# Substitutions in a nanobody against a Pseudoalteromonas PLAT domain-containing protein

The target was a PLAT domain-containing protein from Pseudoalteromonas.

Target sequence: MNYITVAIALVTIPTSSDISLIFKNTASSSEHIVIDDQTEFQFLGSLSNGDKVFNYRRYFNGGLRASLRLVVIGVKHDLVGMYEINDWATHIDELCVYFDYPASTGNSICLESGRLPVQAWIDGALPTLFR

Starting nanobody, numbered sequentially along the chain: EVQLVESGGGLVQPGGSLRLSCAASGFTFSIHDMSWVRQAPGKGLEWIGRISSFGRTAYNPSLESLVTISRDNSKNTLYLQMNSLRAEDTATYYCARVRGYSGGDLDGFKYWGQGTTVTVSS

Here is the predicted structure of the unmutated complex.
Amino acid sequence: MNYITVAIALVTIPTSSDISLIFKNTASSSEHIVIDDQTEFQFLGSLSNGDKVFNYRRYFNGGLRASLRLVVIGVKHDLVGMYEINDWATHIDELCVYFDYPASTGNSICLESGRLPVQAWIDGALPTLFR
Amino acid sequence: EVQLVESGGGLVQPGGSLRLSCAASGFTFSIHDMSWVRQAPGKGLEWIGRISSFGRTAYNPSLESLVTISRDNSKNTLYLQMNSLRAEDTATYYCARVRGYSGGDLDGFKYWGQGTTVTVSS
Repeated sequence: MNYITVAIALVTIPTSSDISLIFKNTASSSEHIVIDDQTEFQFLGSLSNGDKVFNYRRYFNGGLRASLRLVVIGVKHDLVGMYEINDWATHIDELCVYFDYPASTGNSICLESGRLPVQAWIDGALPTLFR
Repeated sequence: EVQLVESGGGLVQPGGSLRLSCAASGFTFSIHDMSWVRQAPGKGLEWIGRISSFGRTAYNPSLESLVTISRDNSKNTLYLQMNSLRAEDTATYYCARVRGYSGGDLDGFKYWGQGTTVTVSS
């Protein structure tokens, strides 16, 4: 590996603080997402189309309730959308986001023609992708 | 599939302390919020508190000074430390996996264990 290739790879590799800033700046533009001291989020990784996928949860009502979302941010740091979810996703691969559900009730959301679907089948429900 | 097994209950004198455990299996423990609830004899369910997968806690205000919830994600185990126990703390204690709303209520019954009984008596 030559010096230039190593330097470029180190400069272009996003850090965890870079990913967090991307999430905060992009997601906060949505009226459906609140980012404050009651918010927790987790970067899951990137799909093959460059979409960055995040688990999101925000507590309210004294911590008795939470709003959970799967948030998707595109290559250009644009908000692709989000799904309302009942549990955080466990992991992703190049094509799919996976959940701890039985396969019979839908346990993944996968790219279809290079895009996440407008309507997904998970946890026996059909959440829609919205902004 | 999802299994939650509470342990550590028993007889304790007033003023004593007790630590309950909840062993979890069949799901990815490290990403789920967890909750403790209790049910005194002849009474309804009472929410004790919740702990996020990041370790952030929230408690029933009436119990906040008496309890501490913790977790060890590497051991898939949830804990409840109770101090200065009183007769009214006699109950069956349950751990529960939280879904996208408050844990430990009737909506979450399929995700909680058989319970462990604590009796506070002199």

All structures and outcomes described here were computed from models of the interface, and none was measured.

1. The candidate with I31T+D33L was predicted to fall far short of the parent, meaning the best design so far, here the starting nanobody. In the parent's CDR1, Ile31 rested against target Trp88 and Thr90, while Asp33 formed a salt bridge with target Arg57 and a hydrogen bond with target Tyr59. The candidate could not be placed reliably on the target, and neither substitution could be blamed individually.

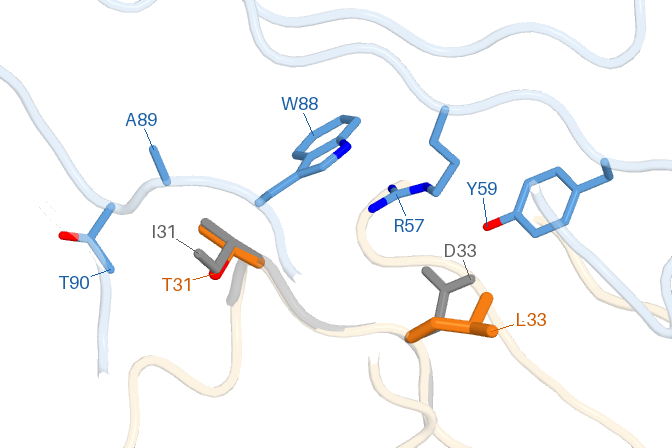
I31T+D33L overlaid on the parent's pose, with old side chains gray, new ones orange, and target Arg57, Tyr59, Trp88 and Thr90 blue. Throughout, dashed lines are the polar contacts of just the one model drawn; some don't hold up in repeat predictions, and the text doesn't count them.

2. Next came I31E; relative to the parent, predicted binding deteriorated sharply. No dependable bound arrangement emerged. Isoleucine had offered a nonpolar surface to target Trp88 and Thr90, and a carboxylate was probably too costly to pull out of water at that spot.

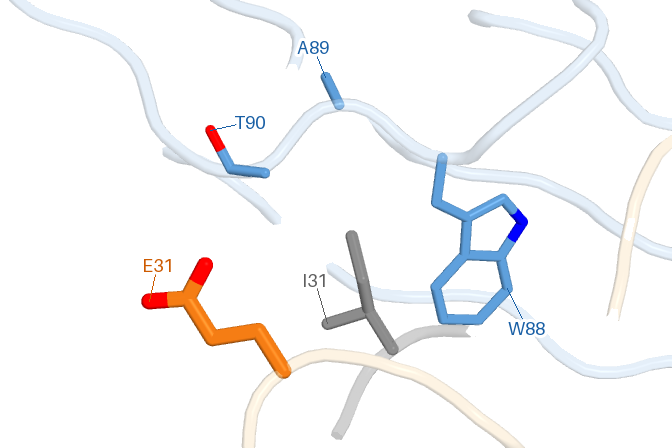
I31E beside target Trp88, Ala89 and Thr90.

3. What D33L+R56I did to modelled binding, relative to the parent, was reduce it severely. Arg56 in CDR2 had paired with target Glu40 and hydrogen-bonded to the backbone of target Asp37. Both it and binder Asp33 thus gave way to hydrocarbon side chains unable to form salt bridges, which may explain why the candidate found no convincing fit.

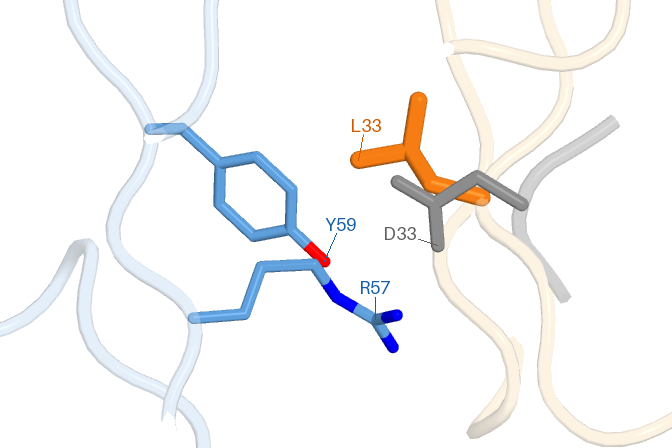
D33L beside target Arg57 and Tyr59.

4. In comparison to the parent, the candidate carrying S52W showed a large loss of predicted affinity. The small Ser52 in CDR2 had hydrogen-bonded to target Glu40 while sitting against target Tyr59. A bulky indole probably had no room there, although the modelled complex was too uncertain to show this.

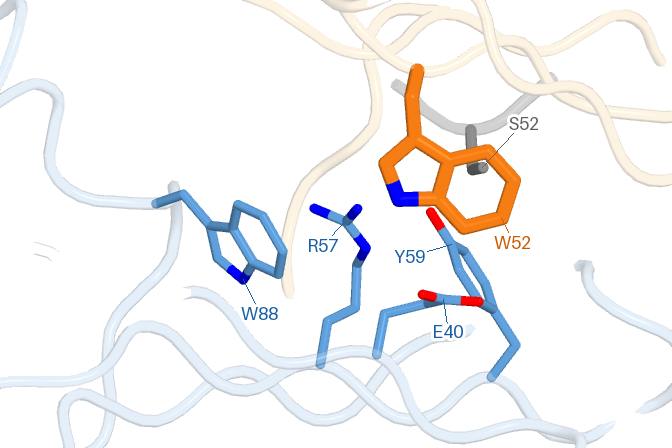
S52W among target Glu40, Arg57, Tyr59 and Trp88.

5. For R50P, the prediction was that binding went far down from the parent's level. Arg50 in CDR2 had lain against target Tyr59 and hydrogen-bonded to the backbone of target Leu64. Proline lacks that reach and can distort a strand, either of which could account for the absence of a credible binding mode.

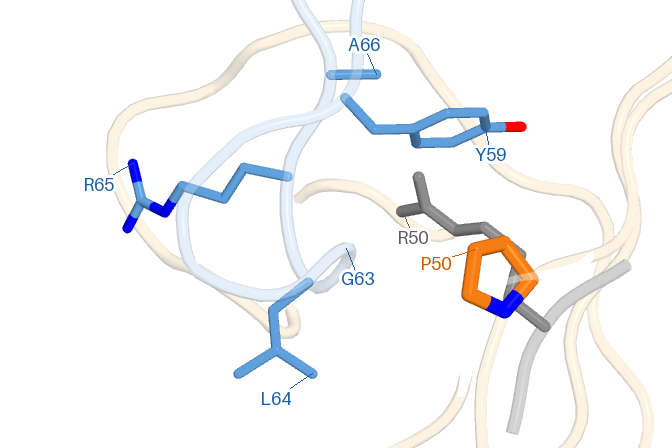
R50P near target Tyr59, Gly63, Leu64, Arg65 and Ala66.

6. The candidate with S53T+R56F underperformed the parent in the models. Neither new CDR2 residue held on to the target, so Ser53's hydrogen bond to target Arg57 vanished along with Arg56's links to target Asp37 and Glu40. The nanobody moved, bringing its Trp47 against target Gly62 and Gly63 and its Arg50 into a salt bridge with target Glu40. That apparently did not compensate, as binder Ile31 also left target Trp88 and binder Ser52 lost its contacts.

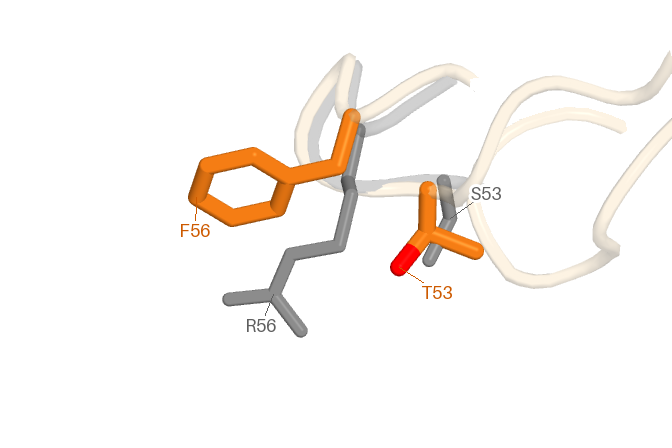
S53T+R56F with the parent overlaid on the candidate's pose and no target residue near enough to draw.

7. Next came S102D+G103L; relative to the parent, predicted binding improved. In CDR3, Ser102 had only grazed target Arg65, and Gly103 had made no consistent contact. Asp102 now settled against that oppositely charged arginine, while Leu103 met target Leu64 through both nonpolar contact and a hydrogen bond between backbones. Either substitution could have contributed, and the candidate became the parent.

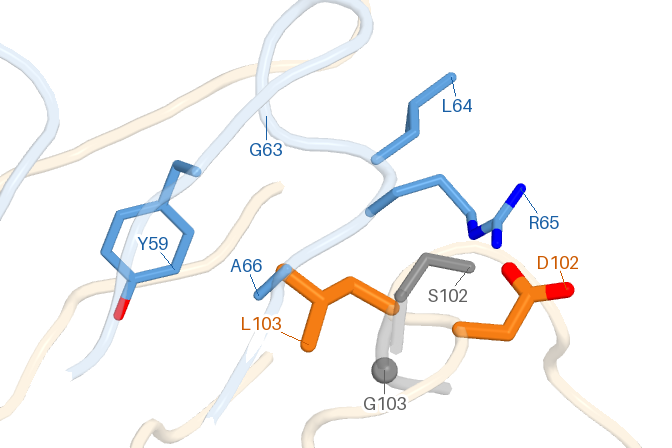
S102D+G103L beside target Tyr59, Leu64, Arg65 and Ala66.

8. The effect of H32Y+D33N on computed binding, relative to the new parent, was to reduce it greatly. In CDR1, Tyr32 leaned on target Asp87 as histidine had. Asn33 hydrogen-bonded to target Arg57 and Tyr59 but, being neutral, could not keep the salt bridge. Since asparagine nearly matches aspartate in shape, the missing charge was the likeliest cause.

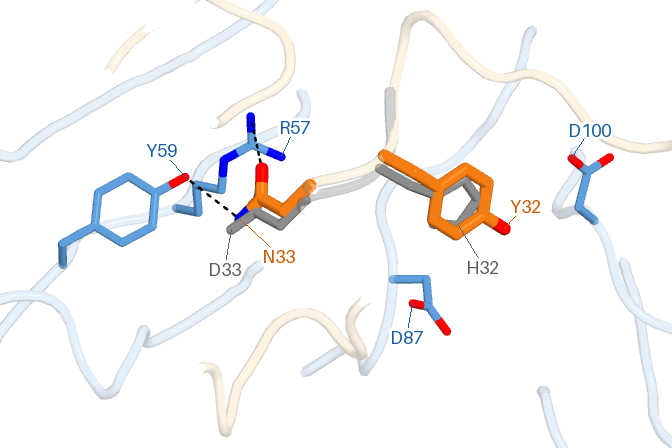
H32Y+D33N with target Arg57, Tyr59, Asp87 and Asp100.

9. Compared with the parent, the candidate carrying L103D showed a loss of predicted affinity. Binder Asp103 only brushed target Arg65, giving up both the nonpolar contact and the backbone hydrogen bond with target Leu64. Leucine therefore seemed useful in its own right, and a nearby positive charge was not enough to make an acid suitable.

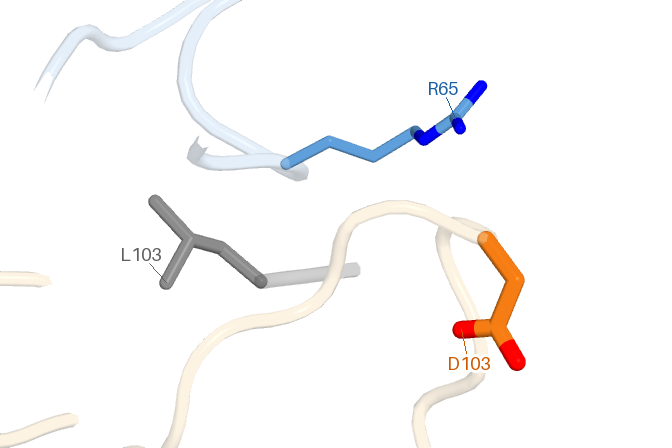
L103D near target Arg65, with the parent overlaid on the candidate's pose.

10. The call for R50M was that modelled binding went down from the parent's. Methionine preserved the contact with target Tyr59, but its side chain could not donate the hydrogen bond that arginine, in this parent, made to the backbone of target Gly63. Elsewhere, binder Arg56 gained contact with target Gln38, binder His32 left target Asp87, and binder Asp33 approached the like-charged target Glu40. Arginine's polar tip appeared to matter as well as its length.

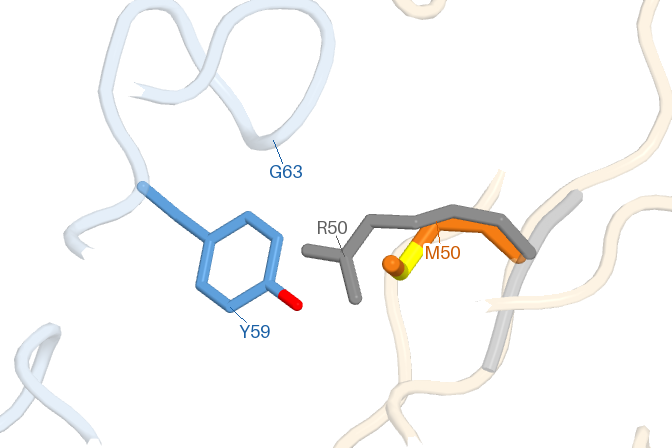
R50M beside target Tyr59 and Gly63.

11. The candidate with D33S+F54L was predicted to bind less well than the parent. Binder Ser33 hydrogen-bonded to target Arg57 and Tyr59 without a salt bridge. In CDR2, Leu54 still touched target Glu40 but lacked phenylalanine's contact with target Trp88. Binder Ser52 also slipped off target Tyr59, and a salt bridge gained between binder Arg97 and target Asp87 apparently failed to offset these losses.

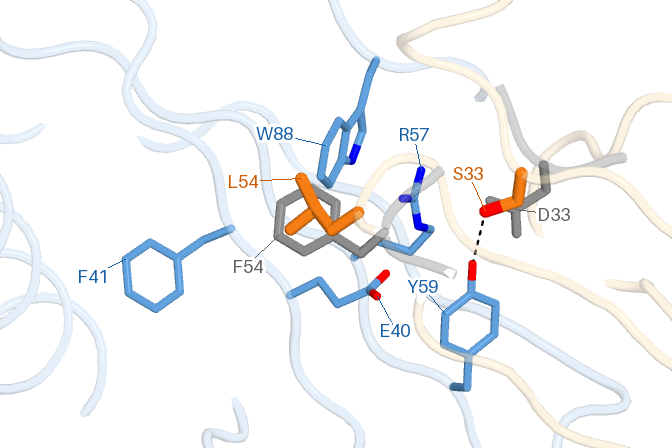
D33S+F54L among target Glu40, Arg57, Tyr59 and Trp88.

12. With S52K, expected binding deteriorated steeply relative to the parent. Lysine could in principle have paired with target Glu40, yet no trustworthy complex resulted. Taken with the tryptophan result, this suggested that space at binder position 52 was too tight even for a complementary charge.

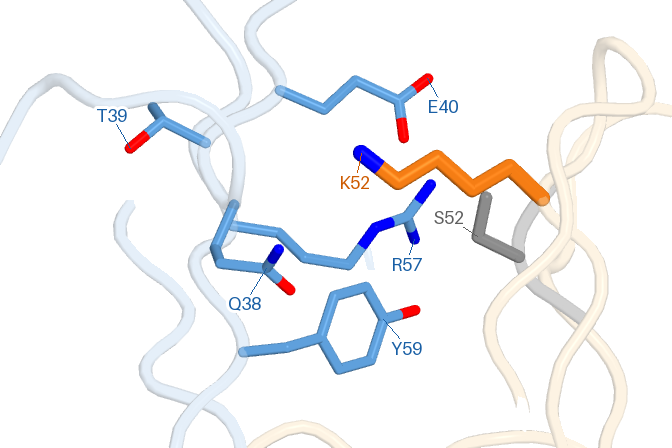
S52K among target Gln38, Glu40, Arg57 and Tyr59.

13. What F54V+R99G did to predicted binding was cut it far below the parent's. Binder Val54 stayed against target Glu40 but fell short of target Trp88. In CDR3, Arg99 had formed salt bridges with target Asp87 and Asp123, whereas glycine merely skimmed target Asn86 and Asp87. Binder His32 gained a hydrogen bond to target Asp87, and binder Lys110 paired with target Asp123, but these seemed poor replacements.

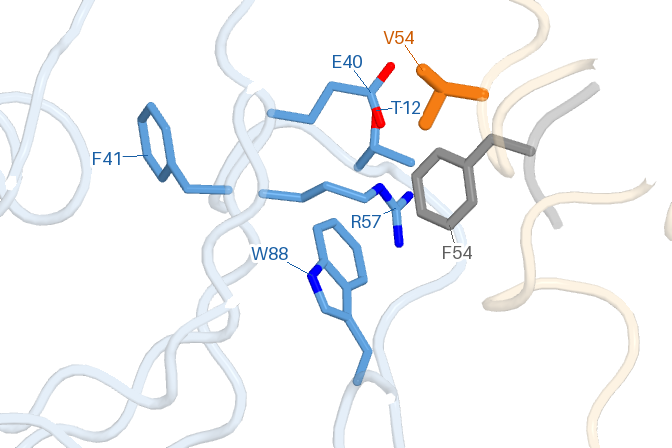
F54V near target Glu40, Phe41, Arg57 and Trp88.

14. Against the parent, the candidate carrying F27H+F54K showed a loss of computed affinity. Position 27 in CDR1 hardly reached target Asp100 with either side chain. Binder Lys54 kept contact with target Glu40 and hydrogen-bonded to the backbone of target Phe41, but lost target Trp88. Meanwhile, target Asp87 traded its contact with binder His32 for a salt bridge with binder Arg97. The missing aromatic contact was a plausible cause, though it was not isolated.

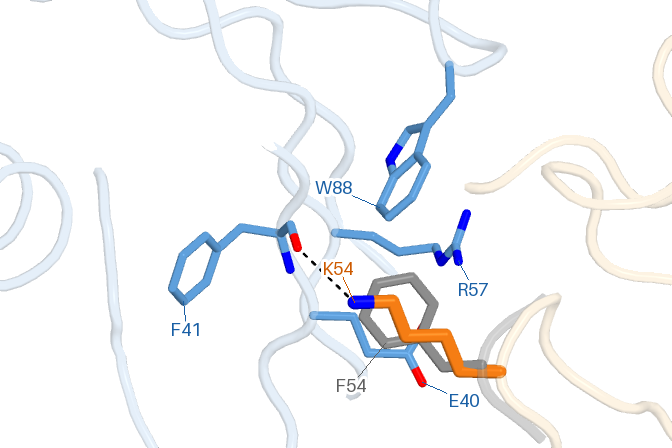
F54K beside target Glu40, Phe41, Arg57 and Trp88.

15. For D33W+S52Y, the models put binding far below the parent's and left the nanobody's placement unresolved. Binder Asp33 and Ser52 had both fitted short polar side chains around target Tyr59. Large rings probably crowded that area, besides removing the charge that paired with target Arg57.

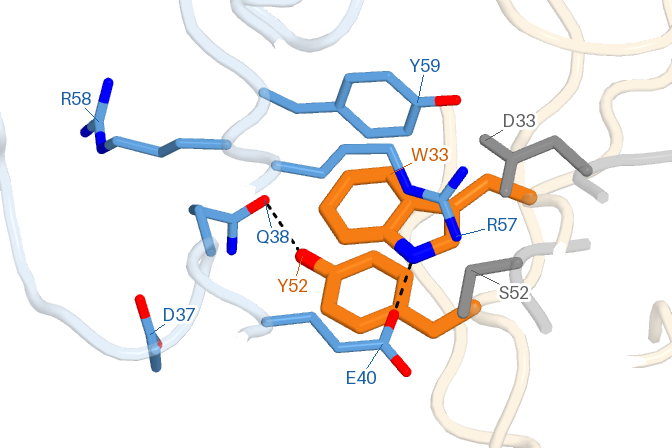
D33W+S52Y among target Asp37, Gln38, Glu40, Arg57 and Tyr59.

16. The candidate with H32Y was predicted to outbind the parent, and replaced it. Tyr32 in CDR1 lay against target Asp87 just as His32 had, so the contacts did not explain the gain. Because H32Y helped alone, the large predicted loss with H32Y+D33N most likely came from D33N: a harmful substitution had masked a useful one.

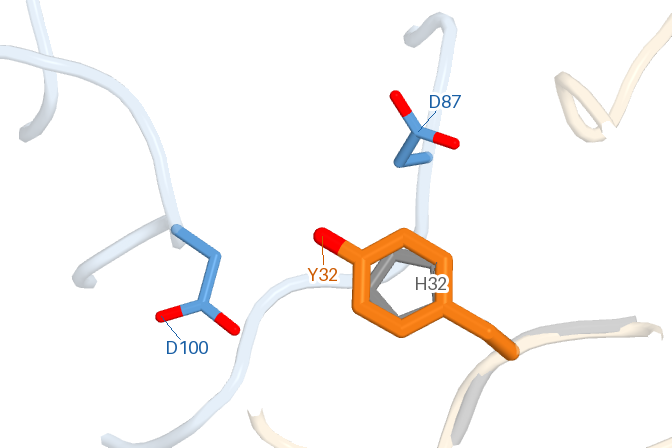
H32Y beside target Asp87 and Asp100.

17. Next came G104Y; relative to the parent, modelled binding improved, and the substitution was kept. Gly104 in CDR3 had scarcely met target Leu64, whereas tyrosine rested against it, plausibly covering more nonpolar surface. Binder Ala58 also reached target Gly63, and binder Arg97 and Asp102 formed salt bridges with target Asp100 and Arg65, respectively. In exchange, binder Thr28 lost its backbone hydrogen bond to target Asp100, and binder Tyr101 lost its backbone hydrogen bond to target Arg65 and its contact with target Asn86.

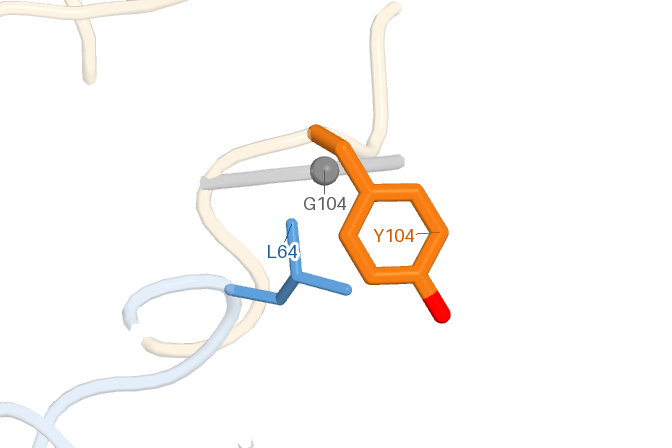
G104Y beside target Leu64.

The best design overall carried H32Y+S102D+G103L+G104Y. Its interface was modelled with confidence, and it was predicted to bind far better than the starting nanobody.

Final sequence: EVQLVESGGGLVQPGGSLRLSCAASGFTFSIYDMSWVRQAPGKGLEWIGRISSFGRTAYNPSLESLVTISRDNSKNTLYLQMNSLRAEDTATYYCARVRGYDLYDLDGFKYWGQGTTVTVSS

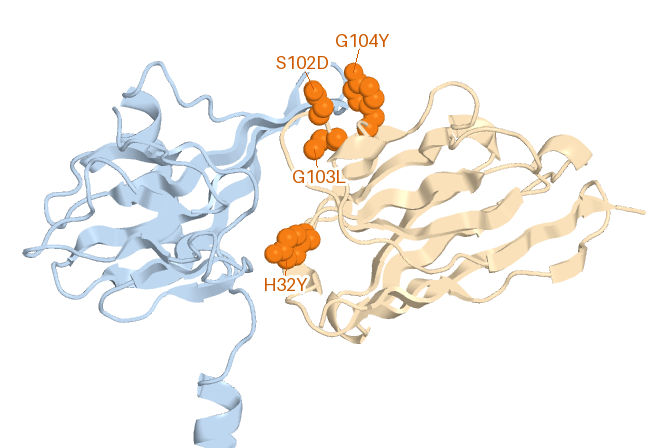
The final complex, with the target pale blue, the nanobody pale orange and the side chains of H32Y+S102D+G103L+G104Y as orange spheres.

Against this target, the predictions favored a closely fitted polar core around target Glu40, Arg57 and Tyr59. The binder supplied it with a negative charge at Asp33, a small hydrogen-bonding side chain at Ser52, and a long hydrogen-bond donor at Arg50. Beside that core, nonpolar Ile31 and aromatic Phe54 covered target Trp88. The models also supported keeping binder Ser53 for target Arg57, Arg56 for target Glu40, and Arg99 for target Asp87 and Asp123, although these binder residues, like Phe54, were changed only alongside others.

The predicted gains came from tyrosine at binder position 32 and from CDR3 positions that had made little contact. There, the favored design set Leu103 and Tyr104 against target Leu64 and an acidic Asp102, never tested alone, against target Arg65. The predictions disfavored removing the charge at binder position 33, adding bulk at 52, placing acids at 31 or 103, and exchanging Arg50 for proline or methionine.